# Nanobody design review: guanine deaminase

Target, guanine deaminase: MNKKNHEEFMKRAIALSRKASIEEKTGGVFGAVIVKDGKIIAEGYNQVLKHNDPTWHAEMHAIREACKKLGKPHLEGCDLYTSAECCPMCLSAAYWAHIDHIYYAATTHDALKYGNFADVDILEEIRKEPSERKISFTEIMRPQAVEVWKEFAEMPNKAFY

Starting nanobody (both chains numbered sequentially): QLQLVESGGGLVQAGGSMRLSCAASGTSEDNIMGWHRQAPGKQRELVAKIFKKYTVYDDSVKGRFTISRDNTKNTVYLQMNSLKVEDTAVYYCAAVPPHFIGESYWGQGTQVTVSS

Predicted complex (target, then binder):
């Protein structure tokens, strides 16, 4: 895909970020598109405030719509164009979706500078040992949960994703 | 709740240096701390921010100004070098919660005047 095609898809993602943050005020300055075979197959924009949903990031929105359109939980052969560098949640979602490439415009540095989004703090938390994180982690009822995993392991024709 | 007090402003000749301090009345470690400035007749504009080990600067001051913090003193600093007449403004310290969760706090400001 040549440079001009990348820019056209990114222009749409940027326009969606304006829609989210300035025009409709549904969330922060974030827009995204999913592209397959040179065509936009899904669009997303931040709607965290509109839906009271902390996971409704532009990328999450676009990934959900793309999977719905393709009828499967994976997006092999798809590229993600996002107006701002993915936060850890959205990057993980792209990995789970098997996205081929991510193109981004604004950086996490820009998001901190202009919007007070501190994705860098989440990245640092992920790098810490579980016992050092702000959100406490406590193991409870492990044997009972593992029994379900043992039953799953014995099943023929398990669902995979 | 969190009070911010700026100090260190004053008159300085162009090309000179000055350090501003912002003392916080309590722990500000989880806030994005920053300096903004407002010249007469202009809107308040960002100068620099610091959050944990991360810093950001407005392009007009990058390479000349340095923001830093000392968490043991609950104090944020702005080192201003190679000052220009256009740096003349009232400088405000700010503490802003990340992701817009919670209240923002502002100091009363300190005047910096750069003479040619």
């Amino acid at each position: 895909m040549n440079k001009k095609n990348h820019e056209e898809f990114m222009k749409r993602a940027i326009a969606l970020s304006r829609k989210a943050s300035i025009e409709e005020k549904t969330g922060g300055v974030f827009g995204a598109v999913i592209v397959k075979d040179g065509k936009i197959i899904a669009e997303g924009y931040n709607q965290v405030l509109k839906h009271n949903d902390p996971t409704w990031h532009a990328e999450m929105h676009a990934i959900r719509e793309a999977c719905k359109k393709l009828g499967k939980p994976h997006l092999e052969g798809c590229d993600l164009y996002t107006s701002a560098e993915c936060c850890p949640m959205c990057l993980s979602a792209a990995y789970w979706a098997h996205i081929d490439h991510i193109y981004y415009a604004a950086t996490t540095h820009d998001a901190l500078k202009y919007g007070n989004f501190a994705d860098v703090d989440i990245l640092e938390e992920i790098r810490k040992e579980p016992s050092e994180r702000k959100i406490s982690f406590t193991e409870i009822m492990r044997p009972q949960a593992v029994e379900v995993w043992k039953e799953f392991a014995e099943m023929p024709n398990k669902a995979f994703y | 709740q969190l009070q911010l007090v700026e100090s260190g402003g004053g008159l300085v000749q162009a090309g000179g240096s000055m350090r501003l301090s912002c003392a916080a009345s309590g722990t500000s470690e989880d806030n994005i701390m920053g300096w903004h400035r407002q010249a007469p007749g202009k809107q308040r504009e960002l100068v620099a921010k610091i959050f944990k080990k991360y810093t950001v600067y407005d392009d007009s001051v990058k390479g000349r100004f340095t923001i830093s913090r000392d968490n043991t003193k609950n104090t944020v600093y702005l080192q201003m070098n190679s000052l220009k007449v256009e740096d003349t403004a009232v400088y405000y310290c700010a503490a802003v919660p990340p992701h817009f969760i919670g209240e923002s706090y502002w100091g009363q400001g300190t005047q910096v005047t750069v003479s040619s």

All structures and binding effects described here are predicted by computer rather than measured in a laboratory.

## CDR3 and the target loop around Asn116

With V96A, the binder is predicted to grip the target about as well as the starting design. Val96 in CDR3 only grazes target Asn116, and alanine does the same. Binder Phe100 loses its packing against target Gly115 and Phe117 at no evident cost. The starting design remains the current lead.

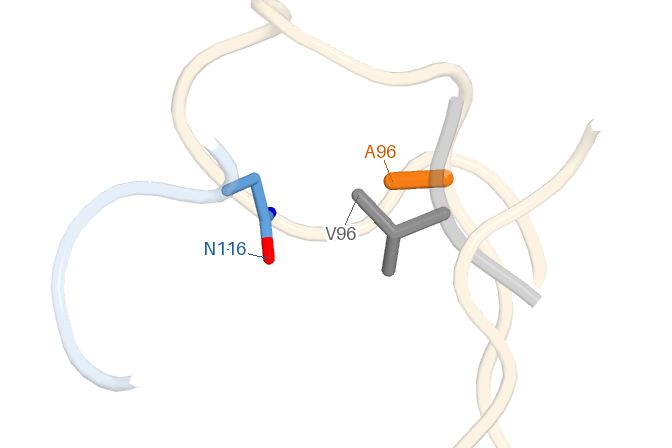
V96A beside target Asn116, with the old side chain in gray, the new one in orange and target residues in blue. The close-ups each come from a single predicted structure, whose polar contacts are dashed; the discussion ignores those that don't recur across predictions.

If H99N+I101G is engineered into CDR3, the target is expected to find the binder a tighter partner. Asn99 keeps the backbone-to-backbone hydrogen bond that His99 makes with target Asn116, and trades packing on target Phe117 and Ala118 for a hydrogen bond to the Ala118 backbone. Position 101 has no stable contact before or after, and binder Phe100 leaves target Gly115. Either the new bond or glycine's flexibility could be responsible. Both edits are carried forward.

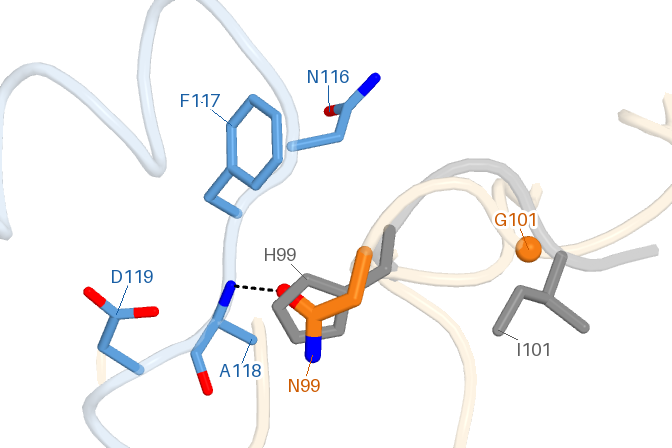
H99N+I101G beside target Asn116, Phe117, Ala118 and Asp119.

The Y57V+P98L variant, built from the current lead, is modelled as the weaker binder. In CDR2, Val57 lacks the hydrogen bond from the Tyr57 backbone to target Lys113. In CDR3, Pro98 rests against target Ala118, whereas leucine only brushes Ala118 and Asn116. Binder Asn99 also loses its hydrogen bonds, and Phe100 leaves target Phe117, suggesting that proline helps shape the loop. Neither edit is kept.

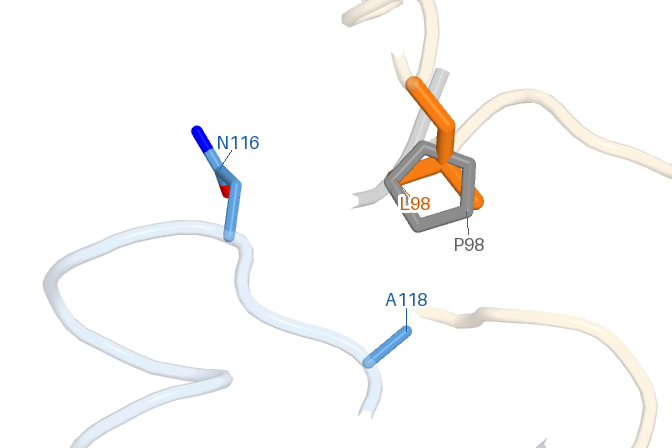
P98L beside target Asn116 and Ala118.

## The CDRs around target Leu112, Asn116 and Val120

The predicted interface with K49L is likely worse than that of the current lead. Lys49 in CDR2 hydrogen-bonds to target Asn116 and to the backbone of target Leu112 and Lys113, while also lying against Lys113. Leucine preserves only the packing. Its side chain cannot donate hydrogen bonds, which probably explains the loss, and lysine stays.

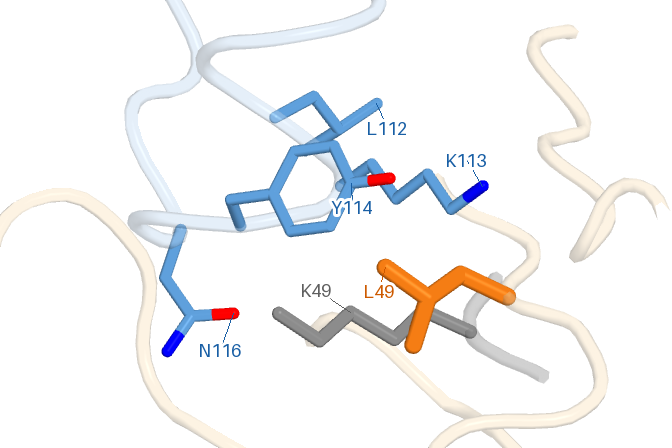
K49L beside target Leu112, Lys113, Tyr114 and Asn116.

With I32E+K49F+P98L, the binder is predicted to hold the target far less well. No reliable binding arrangement emerges, so the new contacts are unknown. The edits put a charge where CDR1 Ile32 meets target Leu112 and Asn116, remove the amino group of binder Lys49, and replace the proline against target Ala118. Any of these could contribute, and all are dropped.

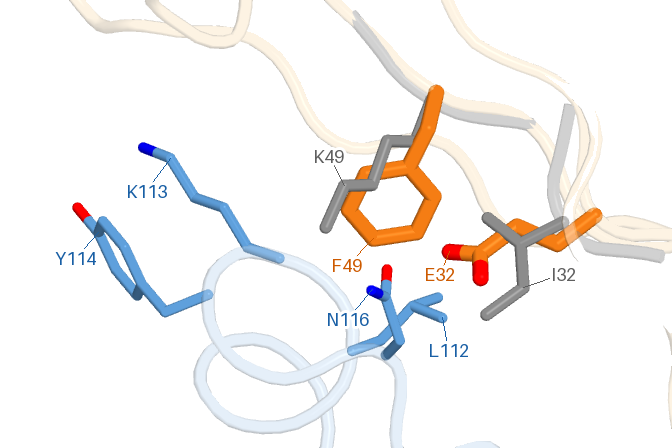
K49F and I32E, laid onto the earlier design's pose, beside target Leu112, Lys113, Tyr114 and Asn116.

Introducing Y54L into CDR2 is expected to give the target a tighter partner. Tyr54 lies against target Val120 and Glu124 and hydrogen-bonds to the latter, while leucine settles against target Leu112 and Val120. Binder Phe51, Lys52 and Asn99 gain packing on target Leu112, Val120 and Phe117, respectively. A closer nonpolar fit appears to outweigh losing both the tyrosine's hydrogen bond and the salt bridge from binder Lys53 to target Glu124. Y54L joins the current lead.

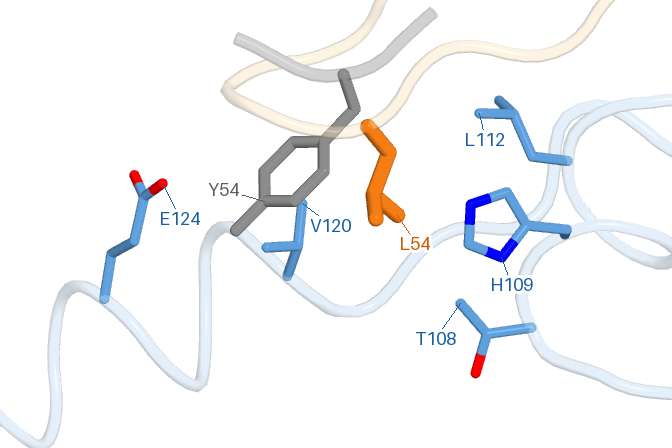
Y54L beside target Thr108, His109, Leu112, Val120 and Glu124.

Built on that lead, the N31Y+G102N+S104E variant is computed to be the stronger binder. Positions 31 in CDR1 and 104 in CDR3 make no lasting target contact before or after, and position 102 goes from none to a light touch on target Asn116. The gain may be indirect: the binder's Gly101 backbone and Glu103 now hydrogen-bond to Asn116, although binder Phe100 leaves target Leu49. No single edit can take the credit, and all three are carried forward.

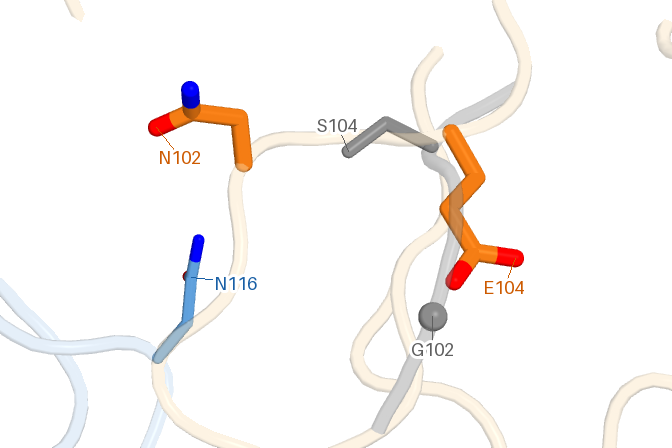
G102N and S104E near target Asn116, with the old binder laid onto the new pose.

For L54K, the modelled interface is likely far worse than the current lead's. In that lead, Leu54 nestles against target His109, Leu112 and Val120, but lysine only skims target Thr108, Leu112 and Val120. Binder Lys52 swaps packing on Val120 for a salt bridge with target Asp121, binder Asp30 approaches that same negative charge, and binder Asn99 loses its backbone bond to target Asn116. This largely nonpolar patch seems ill suited to a charged group, and leucine stays.

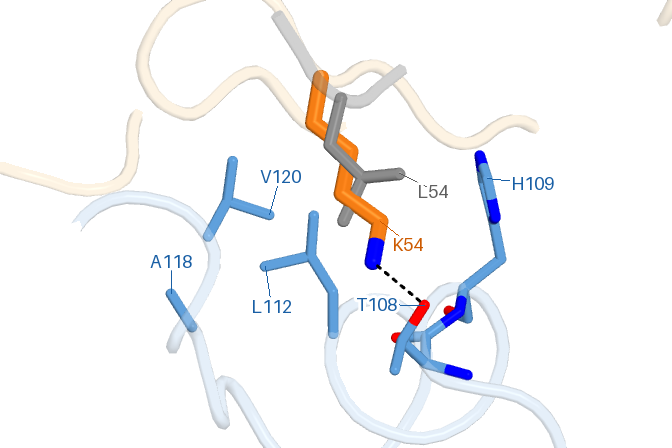
L54K beside target Thr108, His109, Leu112, Ala118 and Val120.

## The base of CDR3 and nearby CDR2

With D58E+V96I, the predicted grip on the target weakens. The direct contacts do not explain it: position 58 in CDR2 still grazes target Lys113, and Ile96 sits against target Asn116 as Val96 does in the current lead. However, binder Gly101 and Glu103 lose their hydrogen bonds to Asn116, perhaps because extra bulk at 96 shifts the loop. Neither edit is kept.

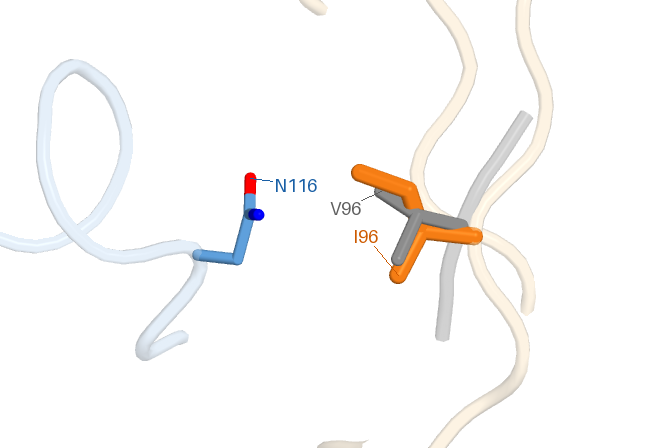
V96I beside target Asn116.

If V96K is introduced, the target is expected to find the binder a looser partner. Valine's packing on target Asn116 dwindles to a slight touch, and the bonds from binder Gly101 and Glu103 again disappear. New packing of binder Phe100 on target Gly27, Val48 and Leu49 does not compensate. Since alanine is tolerated in the starting design, position 96 may accept shrinking more readily than growth. Valine stays.

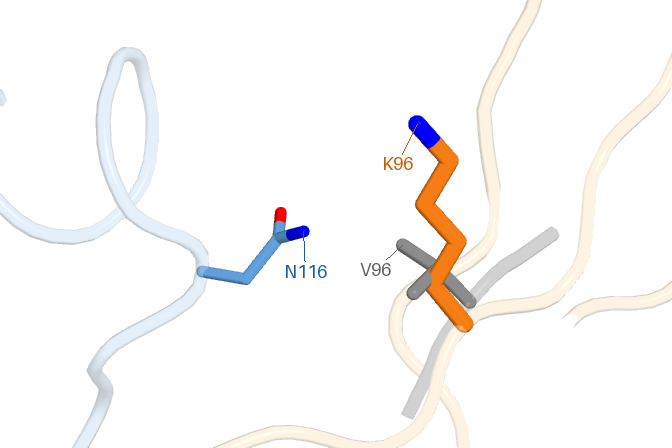
V96K beside target Asn116.

The K49V+V96Q variant is predicted to be a much weaker binder than the current lead. It cannot be placed on the target with confidence. Valine cannot supply the side-chain hydrogen bonds of binder Lys49, and glutamine puts a longer, polar group at 96. Both original residues touch target Asn116, so the edits may undermine the same site. Both are dropped.

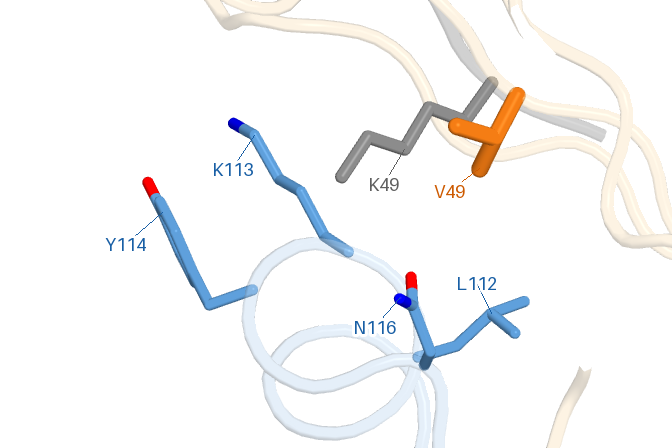
K49V beside target Leu112, Lys113, Tyr114 and Asn116.

## Contacts from target Leu112 to Lys134

The computed interface for D30N+F51L+G101I is likely far poorer than the current lead's. In CDR1, the salt bridge from Asp30 to target Lys134 becomes a hydrogen bond. In CDR2, Phe51 spans target Leu112, Ala118, Val120 and Asp121, whereas leucine reaches only Ala118. Ile101 lacks glycine's backbone bond to target Asn116, and binder Lys52 exchanges packing on Val120 for a salt bridge with Asp121. With contacts eroded in every CDR, the cause cannot be isolated, and the lead is unchanged.

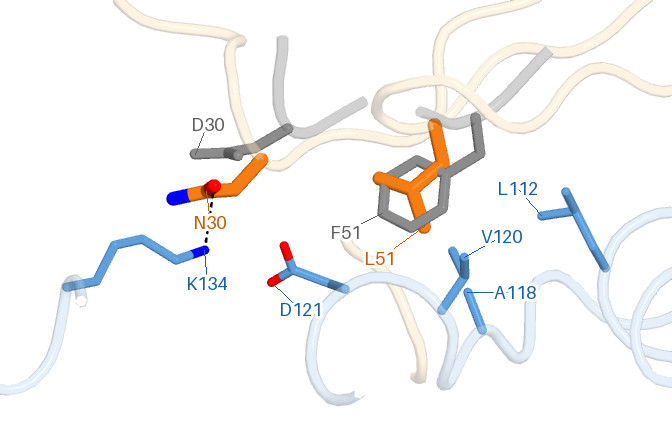
F51L and D30N beside target Leu112, Ala118, Val120, Asp121 and Lys134.

With K49E+P98S, the binder is modelled to grip far more weakly. There is no dependable structure of this complex to inspect. Glutamate cannot donate hydrogen bonds to the target backbone as binder Lys49 does, and the carbonyl oxygens there may repel it. Serine might also loosen CDR3, where Pro98 lightly touches target Asn116, Phe117 and Ala118. Neither edit is kept.

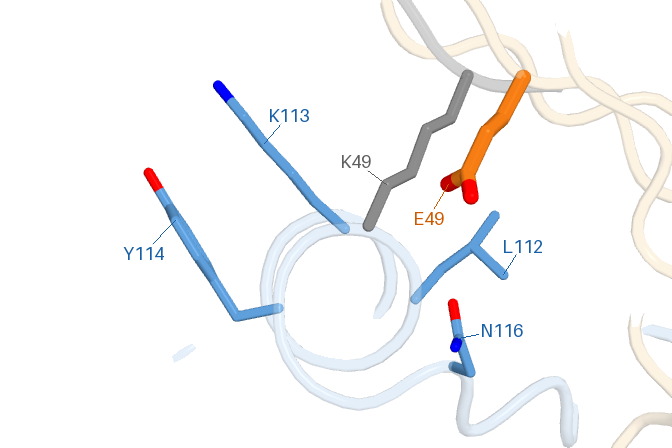
K49E beside target Leu112, Lys113, Tyr114 and Asn116.

Engineering in D30L+G101K is expected to leave the target with a much looser partner. Neither new residue holds a stable contact, so the salt bridge to target Lys134 and the backbone bond to target Asn116 both vanish. Binder Val96 and Glu103 also let go of Asn116. Glycine may permit a loop shape that larger residues disfavor, although its loss is never tested apart from an edit at 30. Both edits are dropped.

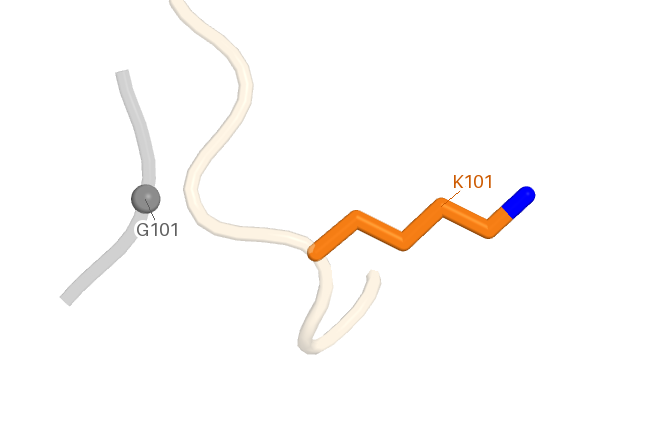
G101K, with the old binder laid onto the new pose and no target residue near enough to draw.

The K49N variant, made from the current lead, is predicted to be the weaker binder by a wide margin. Asparagine only brushes target Asn116, giving up lysine's hydrogen bonds and its packing on target Lys113. Binder Gly101 and Glu103 lose their bonds to Asn116 too, while Phe100 gains contact with target Gly27 and Leu49. Polarity alone seems insufficient here: lysine's reach and positive charge probably matter, and it stays.

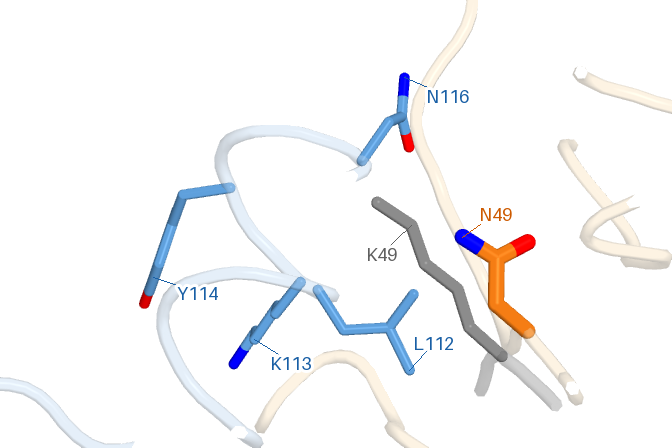
K49N beside target Leu112, Lys113, Tyr114 and Asn116.

For F51K+K53R, the predicted interface is likely far worse than the current lead's. Lys51 retains packing only on target Val120 and forms a salt bridge with target Asp121. Arg53 turns a faint contact with target Glu124 into a salt bridge, and binder Lys52 pairs with Glu124 as well. But like charges meet, Arg53 near target Arg127 and binder Asp30 near target Asp121, and binder Asn99 and Glu103 lose their bonds to target Asn116. The added salt bridges apparently cannot offset these changes and the missing aromatic ring. Neither edit is kept.

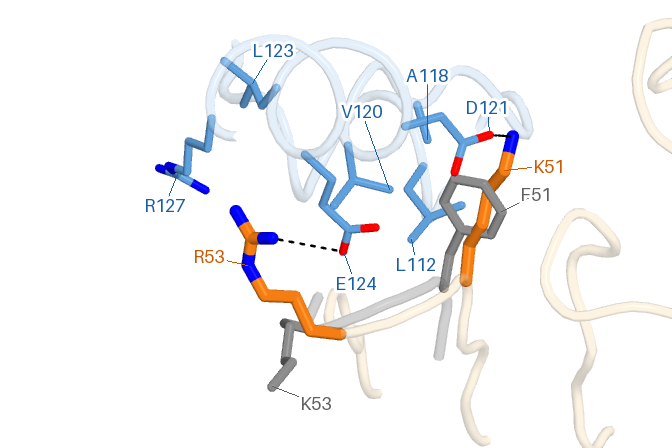
F51K+K53R beside target Leu112, Ala118, Val120, Asp121, Glu124 and Arg127.

## The whole interface

The best design overall carries N31Y+Y54L+H99N+I101G+G102N+S104E. It is predicted to bind far better than the starting design, with moderate confidence in the modelled interface.

Final sequence: QLQLVESGGGLVQAGGSMRLSCAASGTSEDYIMGWHRQAPGKQRELVAKIFKKLTVYDDSVKGRFTISRDNTKNTVYLQMNSLKVEDTAVYYCAAVPPNFGNEEYWGQGTQVTVSS

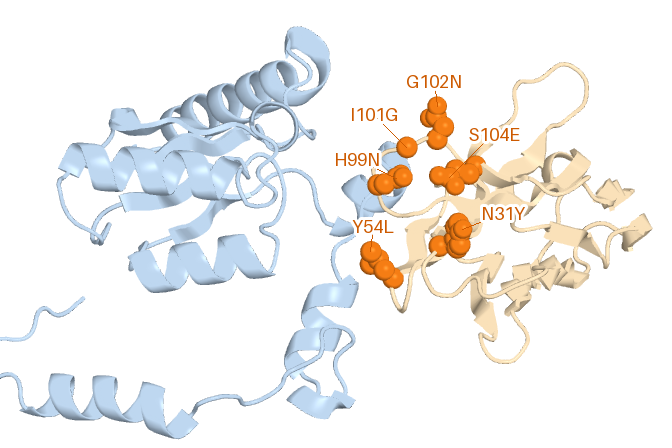
The final complex, with the target in pale blue, the binder in pale orange and side chains that differ from the start as orange spheres.

The predictions favor a binder that surrounds target Asn116 with hydrogen bonds and covers the nonpolar surface at target Leu112 and Val120. The clearest preference is for a long, positively charged donor at binder position 49, where lysine reaches both Asn116 and the nearby helix backbone. Every variant lacking it fares worse.

On the nonpolar surface, they favor leucine over tyrosine or lysine at binder position 54, supported by Ile32 and Val56. In CDR3, they favor a compact residue at 96 and a loop that presents Glu103 and the backbones of Asn99, Phe100 and Gly101 to target Asn116. The binder's aromatic Phe51, acidic Asp30, rigid Pro98 and flexible Gly101 also look worth keeping, though that evidence comes from combined edits.

The changes to avoid, by these predictions, are replacing binder Lys49, enlarging positions 96 or 101, and trading nonpolar packing at 51 or 54 for charge, even when new salt bridges appear.